The binder described here, a nanobody, covered a patch of its target where helices met several loops. The patch was mixed in character: leucines, a proline and aromatic rings gave it greasy ground, histidines and a tyrosine added polar edges, and a group of arginines made one side strongly positive. The target was an endonuclease/exonuclease/phosphatase domain-containing protein from Labedella. Structures and verdicts on binding alike were computed, and no experiment stands behind them.

The target chain read: MRILSYNLWHHRAASELRGLAELHDADVVCVQEAHADDLPRRLGDFELAATTSTGLLGLGVYVRPDRFAVTFHRAFRLKPGLHDLFLLRDTERLLAVRLVDRRTGERATVASFHAAPLTATNVLRRHQISAAHMLLAEVADGDPVVMIGDFNYPLFRSRLERVAALDGFSVTFSDEPTYRHTASLATHFDFLTSRGMRIDAVRTLPAGASDHRPILLDAAMASVVAEDADRRVRTV

The starting nanobody read: QVQLVESGGGLVQVGGSLRLSCVVSGSVEDILLIGWYRQAPGKRREMVADIEIFGKANYAGSVKGRFTISRDNAKKTSYLQMNNVKPEDTGVYYCRLVDEFEYWGQGTQVTVSS

Computed backbone of the complex, before any changes:
Amino acid sequence: MRILSYNLWHHRAASELRGLAELHDADVVCVQEAHADDLPRRLGDFELAATTSTGLLGLGVYVRPDRFAVTFHRAFRLKPGLHDLFLLRDTERLLAVRLVDRRTGERATVASFHAAPLTATNVLRRHQISAAHMLLAEVADGDPVVMIGDFNYPLFRSRLERVAALDGFSVTFSDEPTYRHTASLATHFDFLTSRGMRIDAVRTLPAGASDHRPILLDAAMASVVAEDADRRVRTV
Amino acid sequence: QVQLVESGGGLVQVGGSLRLSCVVSGSVEDILLIGWYRQAPGKRREMVADIEIFGKANYAGSVKGRFTISRDNAKKTSYLQMNNVKPEDTGVYYCRLVDEFEYWGQGTQVTVSS
């Protein structure tokens, strides 16, 4: 399964989504900082499986409908920072989609995630991430799960990894920084957490119109590899 | 302990300029964000400007184009350059630092007179 994640920077990079998804042969597209009402229902062979409520910092998930059935989707509010209460009001920071592969019956939960920005503390962001992991564990009901998006967590990653491990999740970073400053300093804001999946690669794609770079995840479902290995081994 | 000390407040005439400084002392390894908030009499504290560890600056709409935030990581200091000040800029200006936790300064008074 190949997942593209892209923080669109207030929807500015939205026109790039189709081209990136086609060029990189994505199966799922997760977006952050979308204008939820302006997300098209179709991106070529992809359909919009879910979006958050109307807003300027929306989340979205696109899937290939010929490969995946969508059996569940839900947006979740997470604990707001003080500025979220005064400035934005949109606290839907997690969008979960449950998928079933139409050929194999394999199940996975994929989530688009956008943590509180750097105006919030790392303690708050870790609380949001852990709460998101607990919600996803419940939605997934033992199935493989991946949460991908903008974690806004540039430093102190060992504390994040420990919290994720207590939640039963692993943290995986892409090969190159995903956020660029005008001063040529760069970091990872965009990455993933997962449970019950084998992560084969995470690549940072070239910069576009966003202040974030897209990331591309190659993943295989660990439990399915053991049960139906002759057809799916070639994908892992 | 982490301490924030604001300076540079005072009286300024409408259309004038003022520069605020926030000096960070104590054991701070990395400053994820440092910024300025203000509180006018009878109003809630509001964001004015902040600057992230990698240099991205953000401004409230009411000050964009007039105020400039900067940070000097070597001196552990943030500056707020206030140009073309207006009466509505009057208030107590607080420095805020974010890392694992958040920290606040005690504030510096800015008064804009005509």

Residues are numbered sequentially along each chain, not by an antibody scheme. In the starting model, Asp30 and Leu32 of the binder's CDR1 lay against target Leu155, and Leu33 against Leu118 and Thr119. In CDR2, Glu52 rested on Leu118, Phe54 sat among Pro154, His181, Leu185 and Thr187, and Lys56 formed a salt bridge with Asp211. In CDR3, the Arg96 side chain hydrogen-bonded to the backbone of Thr119, Val98 met Thr121, Asp99 paired backbone to backbone with Asn122, and Glu100 formed salt bridges with Arg126 and Arg159.

The first design combined Asp50Leu in CDR2 with Glu100Asp in CDR3. Asp50 had only grazed target Thr119, whereas Glu100 had bridged Arg126 and Arg159. Assessed together, the changes gave a binder predicted to underperform the best design so far, which was still the start. The model settled on no reliable pose, so new contacts could not be read. Aspartate keeps the charge but is shorter, which may have weakened its reach to the arginines; the share owed to Leu50 is unknown.

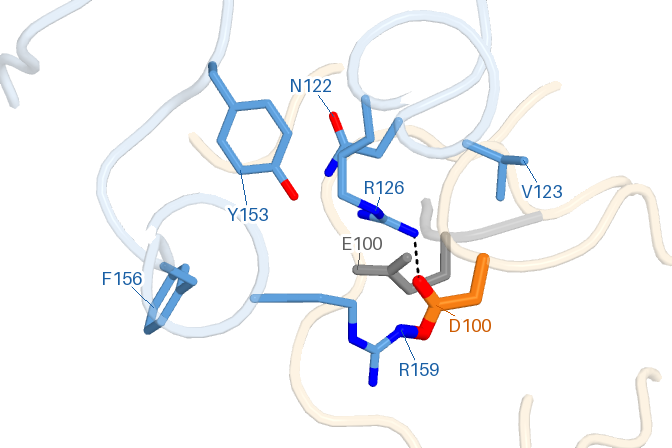
Close-up of Glu100Asp near target Arg126 and Arg159, with the old side chain in gray, the new one in orange and the target's residues in blue. These views use one predicted model apiece and draw its polar contacts as dashes; the text counts only contacts that most of the models share.

The next design paired Asp50Tyr with Phe101Ile. Both original residues made slight contacts, Asp50 with Thr119 and Phe101 of CDR3 with Thr121 and Val123. For this variant, the predicted strength of binding shrank, and the starting design was retained. The placement was again uncertain. Tyr50 brought bulk and removed a charge, either of which might have disturbed the loop, but the pair could not be separated.

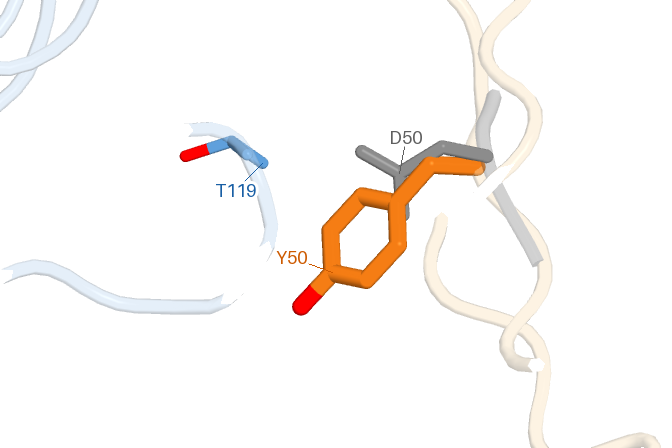
Close-up of Asp50Tyr beside target Thr119, with the variant laid onto the earlier design's pose.

Gly55Pro and Glu100Gln came next. Gly55 lay in CDR2 with a marginal contact to His181, and Glu100 held its two arginines. By the model's reckoning, the variant was a weaker binder than the best design so far, and neither change was kept. No trustworthy interface emerged. Glutamine is close to glutamate in size but uncharged, so it could not form the salt bridges; proline's rigidity may also have contributed.

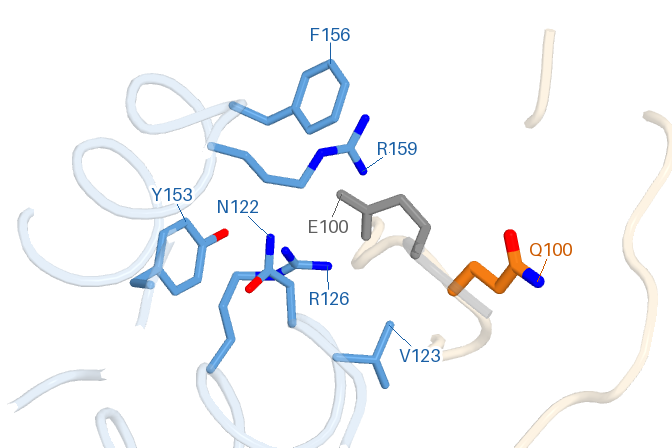
Close-up of Glu100Gln near target Arg126 and Arg159.

Arg96Thr and Asp99Tyr altered two neighbouring parts of CDR3. The Arg96 side chain had hydrogen-bonded to the Thr119 backbone, while Asp99 had met Asn122 through backbone atoms alone. Assessed as a pair, these changes were predicted to underperform the best design so far, so the start stood. The model could not fix the new contacts. Threonine is much shorter than arginine and probably could not replace its reach, though the bulk of Tyr99 was an equally open suspect.

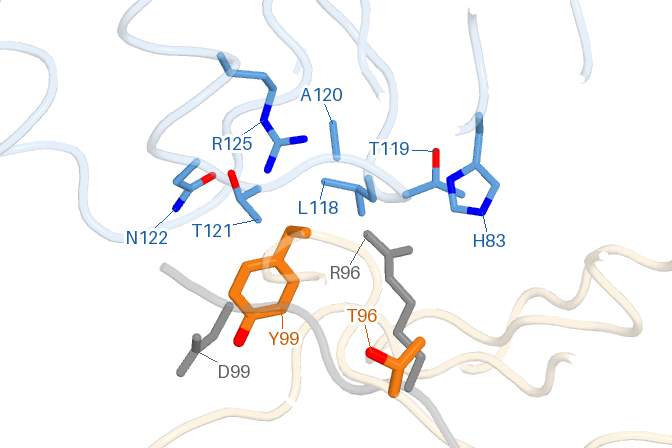
Close-up of Arg96Thr and Asp99Tyr near target Thr119 and Asn122, with the variant laid onto the earlier design's pose.

Leu32Ile was then joined to Arg96Asp. Leu32, in CDR1, had packed against Leu155, and Arg96 had the hydrogen bond just described. For the double variant, the expected strength of binding shrank, and both changes were dropped. The complex had no dependable arrangement. Since isoleucine is as greasy as leucine, the reversal of charge at position 96 seemed the more drastic step, but this remained an inference from a pair.

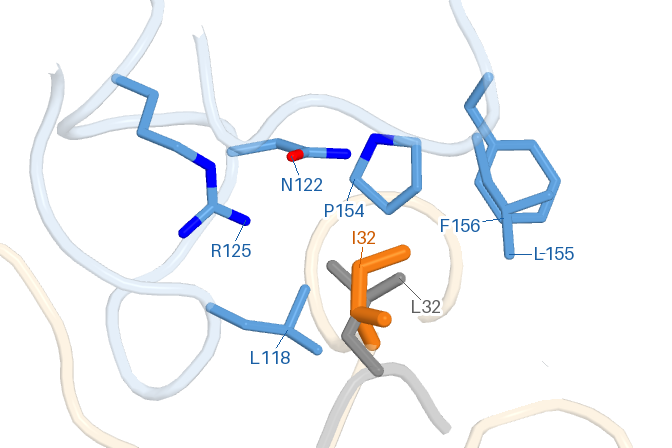
Close-up of Leu32Ile near target Leu155.

A single change followed, Glu52Phe in CDR2, where Glu52 had rested against Leu118. By the model's reckoning, the variant was a weaker binder than the best design so far, and Glu52 was restored. No firm contacts could be assigned to Phe52. A greasy ring might have been expected to suit a leucine, so polarity alone did not explain the result; the ring's size may have been the difficulty.

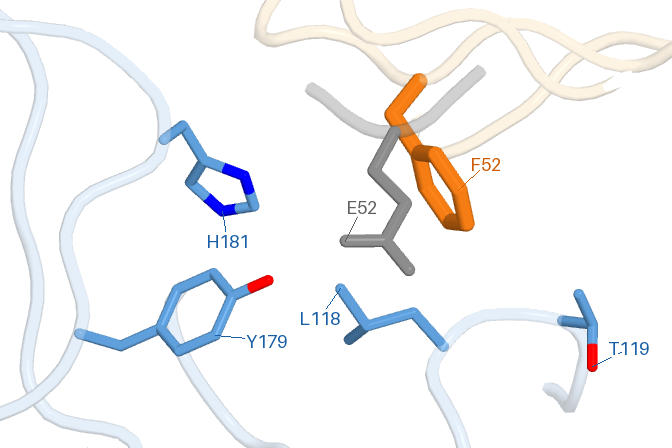
Close-up of Glu52Phe near target Leu118.

Glu52Asp and Glu100Asp each shortened an acidic side chain while preserving its charge. Glu52 had touched Leu118, and Glu100 had bridged Arg126 and Arg159. Assessed in combination, they gave a binder predicted to underperform the best design so far, and the start was kept. Its pose was too uncertain to interpret. Charge without the original length was apparently not enough, though which position mattered more was left unresolved.

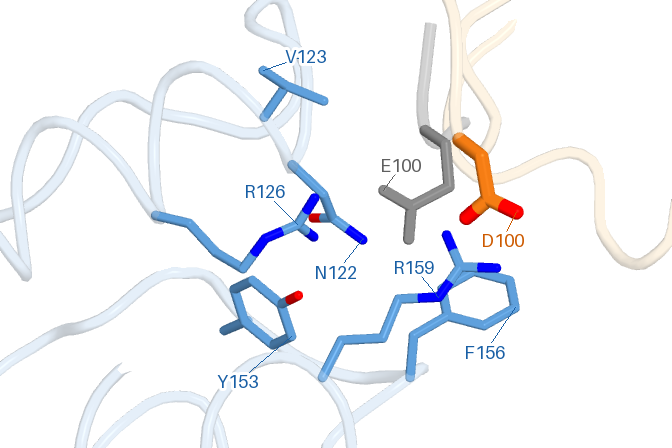
Close-up of Glu100Asp near target Arg126 and Arg159, with the variant laid onto the earlier design's pose.

Glu100Lys was made alone, replacing the partner of Arg126 and Arg159 with a positively charged residue. For this variant, the modelled strength of binding shrank, and Glu100 stayed. The new lysine had no reliably modelled contacts. Here a single change carried the whole effect, and the likely reason was plain: like charges repel, and Lys100 would have faced two arginines.

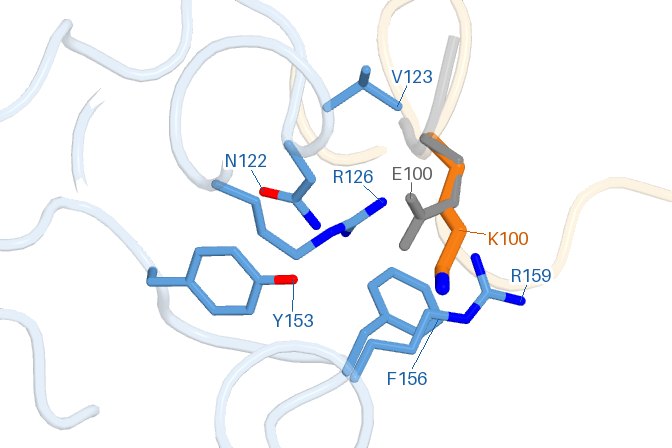
Close-up of Glu100Lys near target Arg126 and Arg159, with the variant laid onto the earlier design's pose.

Glu102Gln, also alone, removed a charge further along CDR3, where Glu102 had made only a fleeting contact with Thr121. By the model's reckoning, the variant was a weaker binder than the best design so far, so Glu102 was retained. The interface could not be resolved with confidence. So slight a contact did not explain the loss, and its cause remained open.

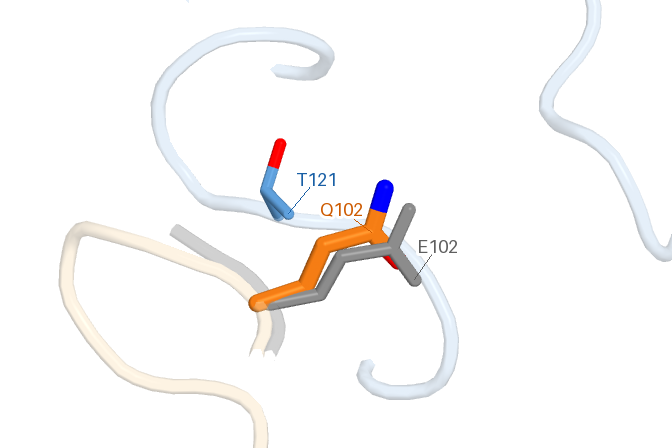
Close-up of Glu102Gln beside target Thr121, with the variant laid onto the earlier design's pose.

Glu52Thr and Lys56Glu changed two CDR2 positions at once. Glu52 had lain against Leu118, and Lys56 had formed its salt bridge with Asp211. Assessed together, they were predicted to outperform the best design so far, and both were carried forward. Thr52 still packed on Leu118, while Glu56 exchanged the salt bridge for a hydrogen bond to Tyr179 and packing on His181. Elsewhere, Tyr37 gained contact with Phe86, Phe54 with Leu118 and Arg96 with Leu82. An uncharged residue may have suited Leu118 better, but the gain belonged to the pair.

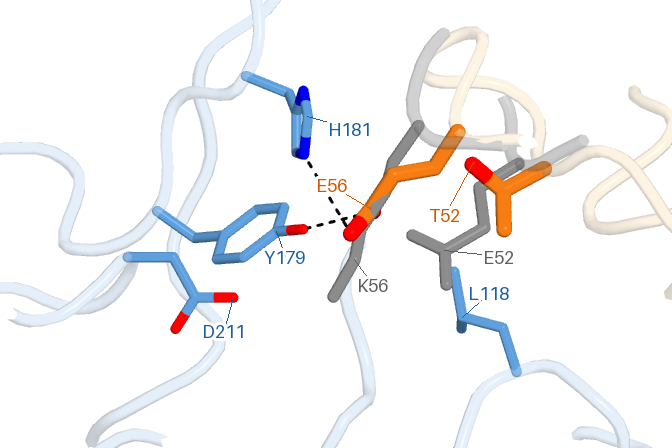
Close-up of Glu52Thr and Lys56Glu near target Leu118, Tyr179, His181 and Asp211.

On this new background, Asp50His was combined with Glu100Trp. Asp50 skimmed His83 and Thr119; Glu100 kept its salt bridges and now also paired backbone to backbone with Val123. For the double variant, the predicted strength of binding shrank greatly, and neither change was kept. The modelling gave no stable view of either new side chain. Tryptophan is large and uncharged, so it could not have answered the two arginines as glutamate did; the effect of His50 could not be isolated.

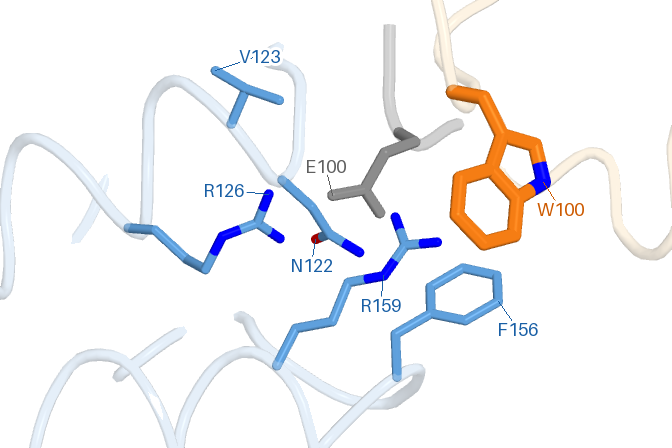
Close-up of Glu100Trp near target Arg126 and Arg159, with the variant laid onto the earlier design's pose.

Ile53Phe and Phe54Tyr fell side by side in CDR2. Ile53 had brushed Leu155 and Leu185, whereas Phe54 had packed on Leu118, Pro154, His181, Leu185, Thr187 and Phe189. By the model's reckoning, the variant was a weaker binder than the best design so far, and both originals were kept. This time the contacts were legible. Phe53 packed on Leu118, Pro154 and Leu155; Tyr54 kept His181, Leu185 and Phe189, added Tyr179, and hydrogen-bonded to His181 through its own backbone. It lost Leu118, Pro154 and Thr187, perhaps because the tyrosine hydroxyl fitted the greasy pocket less well.

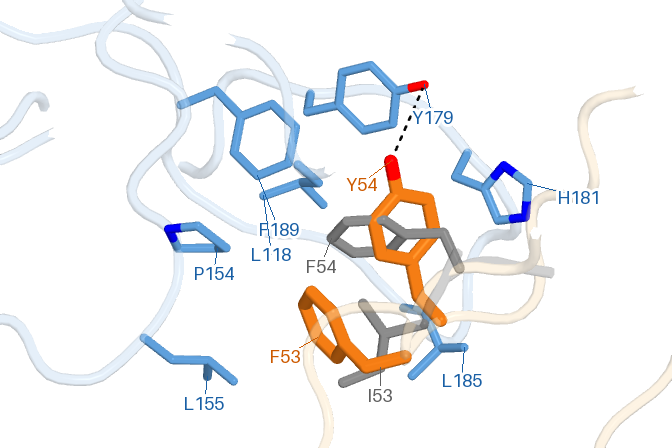
Close-up of Ile53Phe and Phe54Tyr near target Leu118, Pro154, His181 and Leu185.

Phe101Ile was revisited, now as a single change. In the improved background Phe101 had packed on Val123. Assessed alone, the variant was predicted to outperform the best design so far, and Ile101 was carried forward. Its own contacts, with Thr121 and Val123, were if anything lighter, while Ile53 gained packing on Leu185. The smaller side chain may have let the interface settle better, though the contacts gave only modest support for this.

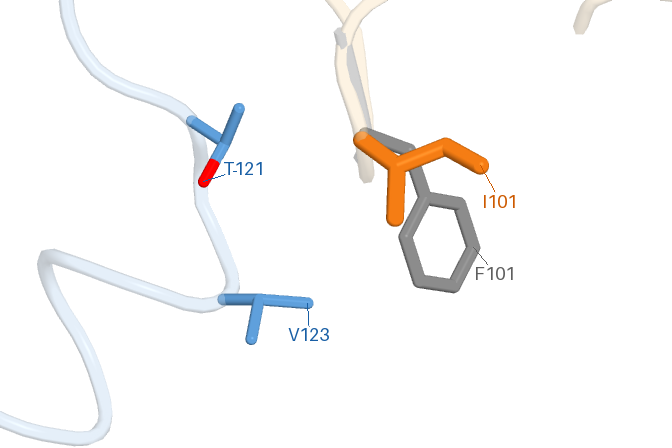
Close-up of Phe101Ile near target Thr121 and Val123.

Arg96Asp and Glu100Asp were then tried together. Arg96 packed on Leu82 and hydrogen-bonded to the Thr119 backbone; Glu100 bridged Arg126 and Arg159, packed on Val123 and Arg159, and paired with the Val123 backbone. For this variant, the expected strength of binding shrank greatly, and both residues were retained. No credible pose survived. The pair combined a reversed charge with a shortened acid, and either could have cost contacts.

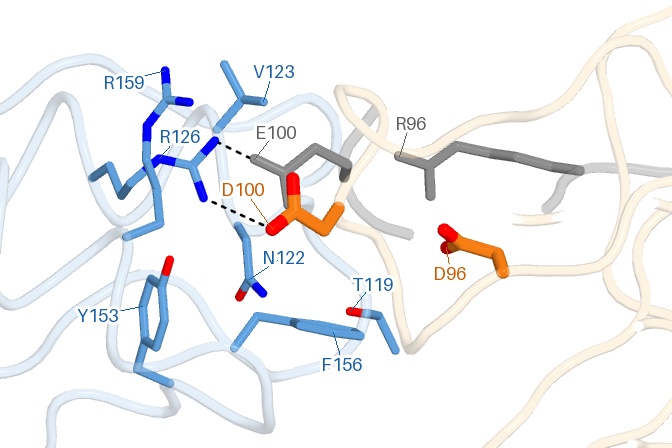
Close-up of Arg96Asp and Glu100Asp near target Thr119, Arg126 and Arg159.

Glu29Ala and Leu32Lys moved attention to CDR1. Glu29 packed on Phe156 and formed a salt bridge with Arg159, while Leu32 made light contacts with Leu118, Asn122, Arg125, Pro154 and Leu155. By the model's reckoning, the variant was a much weaker binder than the best design so far, and neither change was accepted. The binder's position could not be pinned down. Alanine could not form the salt bridge, and Lys32 placed a positive charge near Arg125 and among greasy residues; both probably hurt.

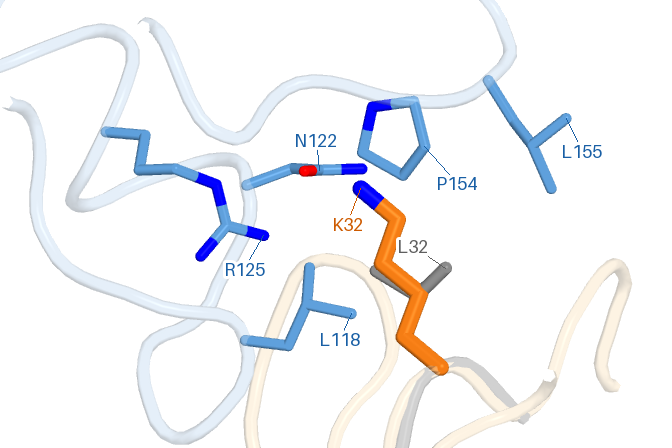
Close-up of Leu32Lys near target Arg125, Pro154 and Leu155, with the variant laid onto the earlier design's pose.

Val28Ile in CDR1 was paired with Asp99Ser in CDR3. Val28 had no lasting contact with the target, and Asp99 held Asn122 only through its backbone. Assessed together, the changes gave a binder predicted to outperform the best design so far by a wide margin, and both were carried forward. Ile28 still touched nothing steadily, and Ser99 preserved the backbone pairing. Glu100 gained a hydrogen bond and packing with Asn122 but lost packing on Val123, while Leu82 passed from Tyr37 to Trp104. Losing a charge at position 99 may have helped, but the contacts hardly accounted for so large a gain.

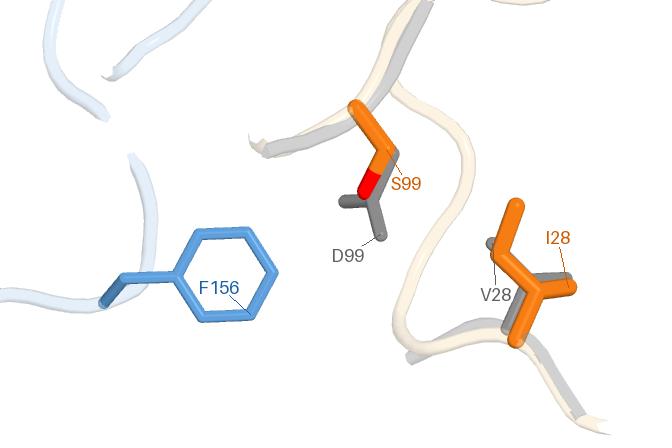
Close-up of Val28Ile and Asp99Ser, with target Phe156.

That design was the overall best, predicted to be far better than the start. It carried Val28Ile, Glu52Thr, Lys56Glu, Asp99Ser and Phe101Ile.

The best nanobody read: QVQLVESGGGLVQVGGSLRLSCVVSGSIEDILLIGWYRQAPGKRREMVADITIFGEANYAGSVKGRFTISRDNAKKTSYLQMNNVKPEDTGVYYCRLVSEIEYWGQGTQVTVSS

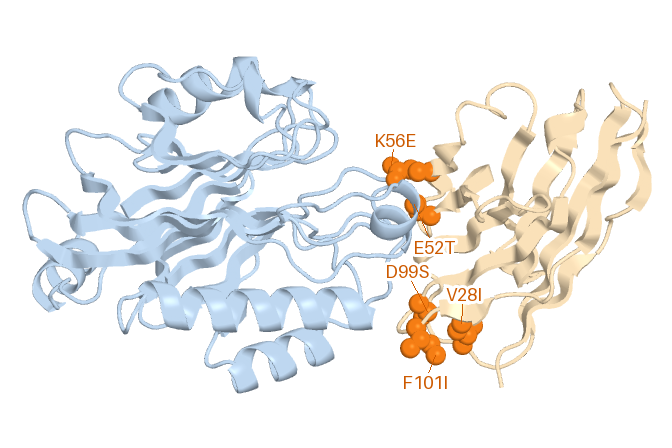
The whole final complex, with the target in pale blue, the binder in pale orange and the side chains that differ from the start as orange spheres.

Taken together, the predictions favored a binder that met this target's arginines with acid and its leucine-rich ground with compact or aromatic greasy residues. Position 100 was the clearest case. Glutamate there engaged Arg126 and Arg159, and lysine alone was enough to weaken the predicted binding; aspartate, glutamine and tryptophan also fared worse, though always beside another change. Glu29, which also reached Arg159, appeared worth keeping on similar grounds.

Arg96 seemed to need its length and charge to reach Thr119 and Leu82, since threonine and aspartate both accompanied losses. At position 54, phenylalanine was favored among Leu118, Leu185 and Phe189, while leucine suited position 32 beside Leu155; the evidence for each came from paired changes. Position 52 favored a small, uncharged threonine over phenylalanine, and glutamate at position 56 suited Tyr179, again as part of a pair. Isoleucine at position 101 helped by itself once those two changes were in place. Serine at position 99 was compatible with the backbone pairing to Asn122, but its separate value was unknown.

The predictions advised against positive charge facing the arginines, against shortening Glu100, and against replacing Asp50, whose three substitutions all accompanied losses. Glu102 was also best left alone, although its contacts did not show why.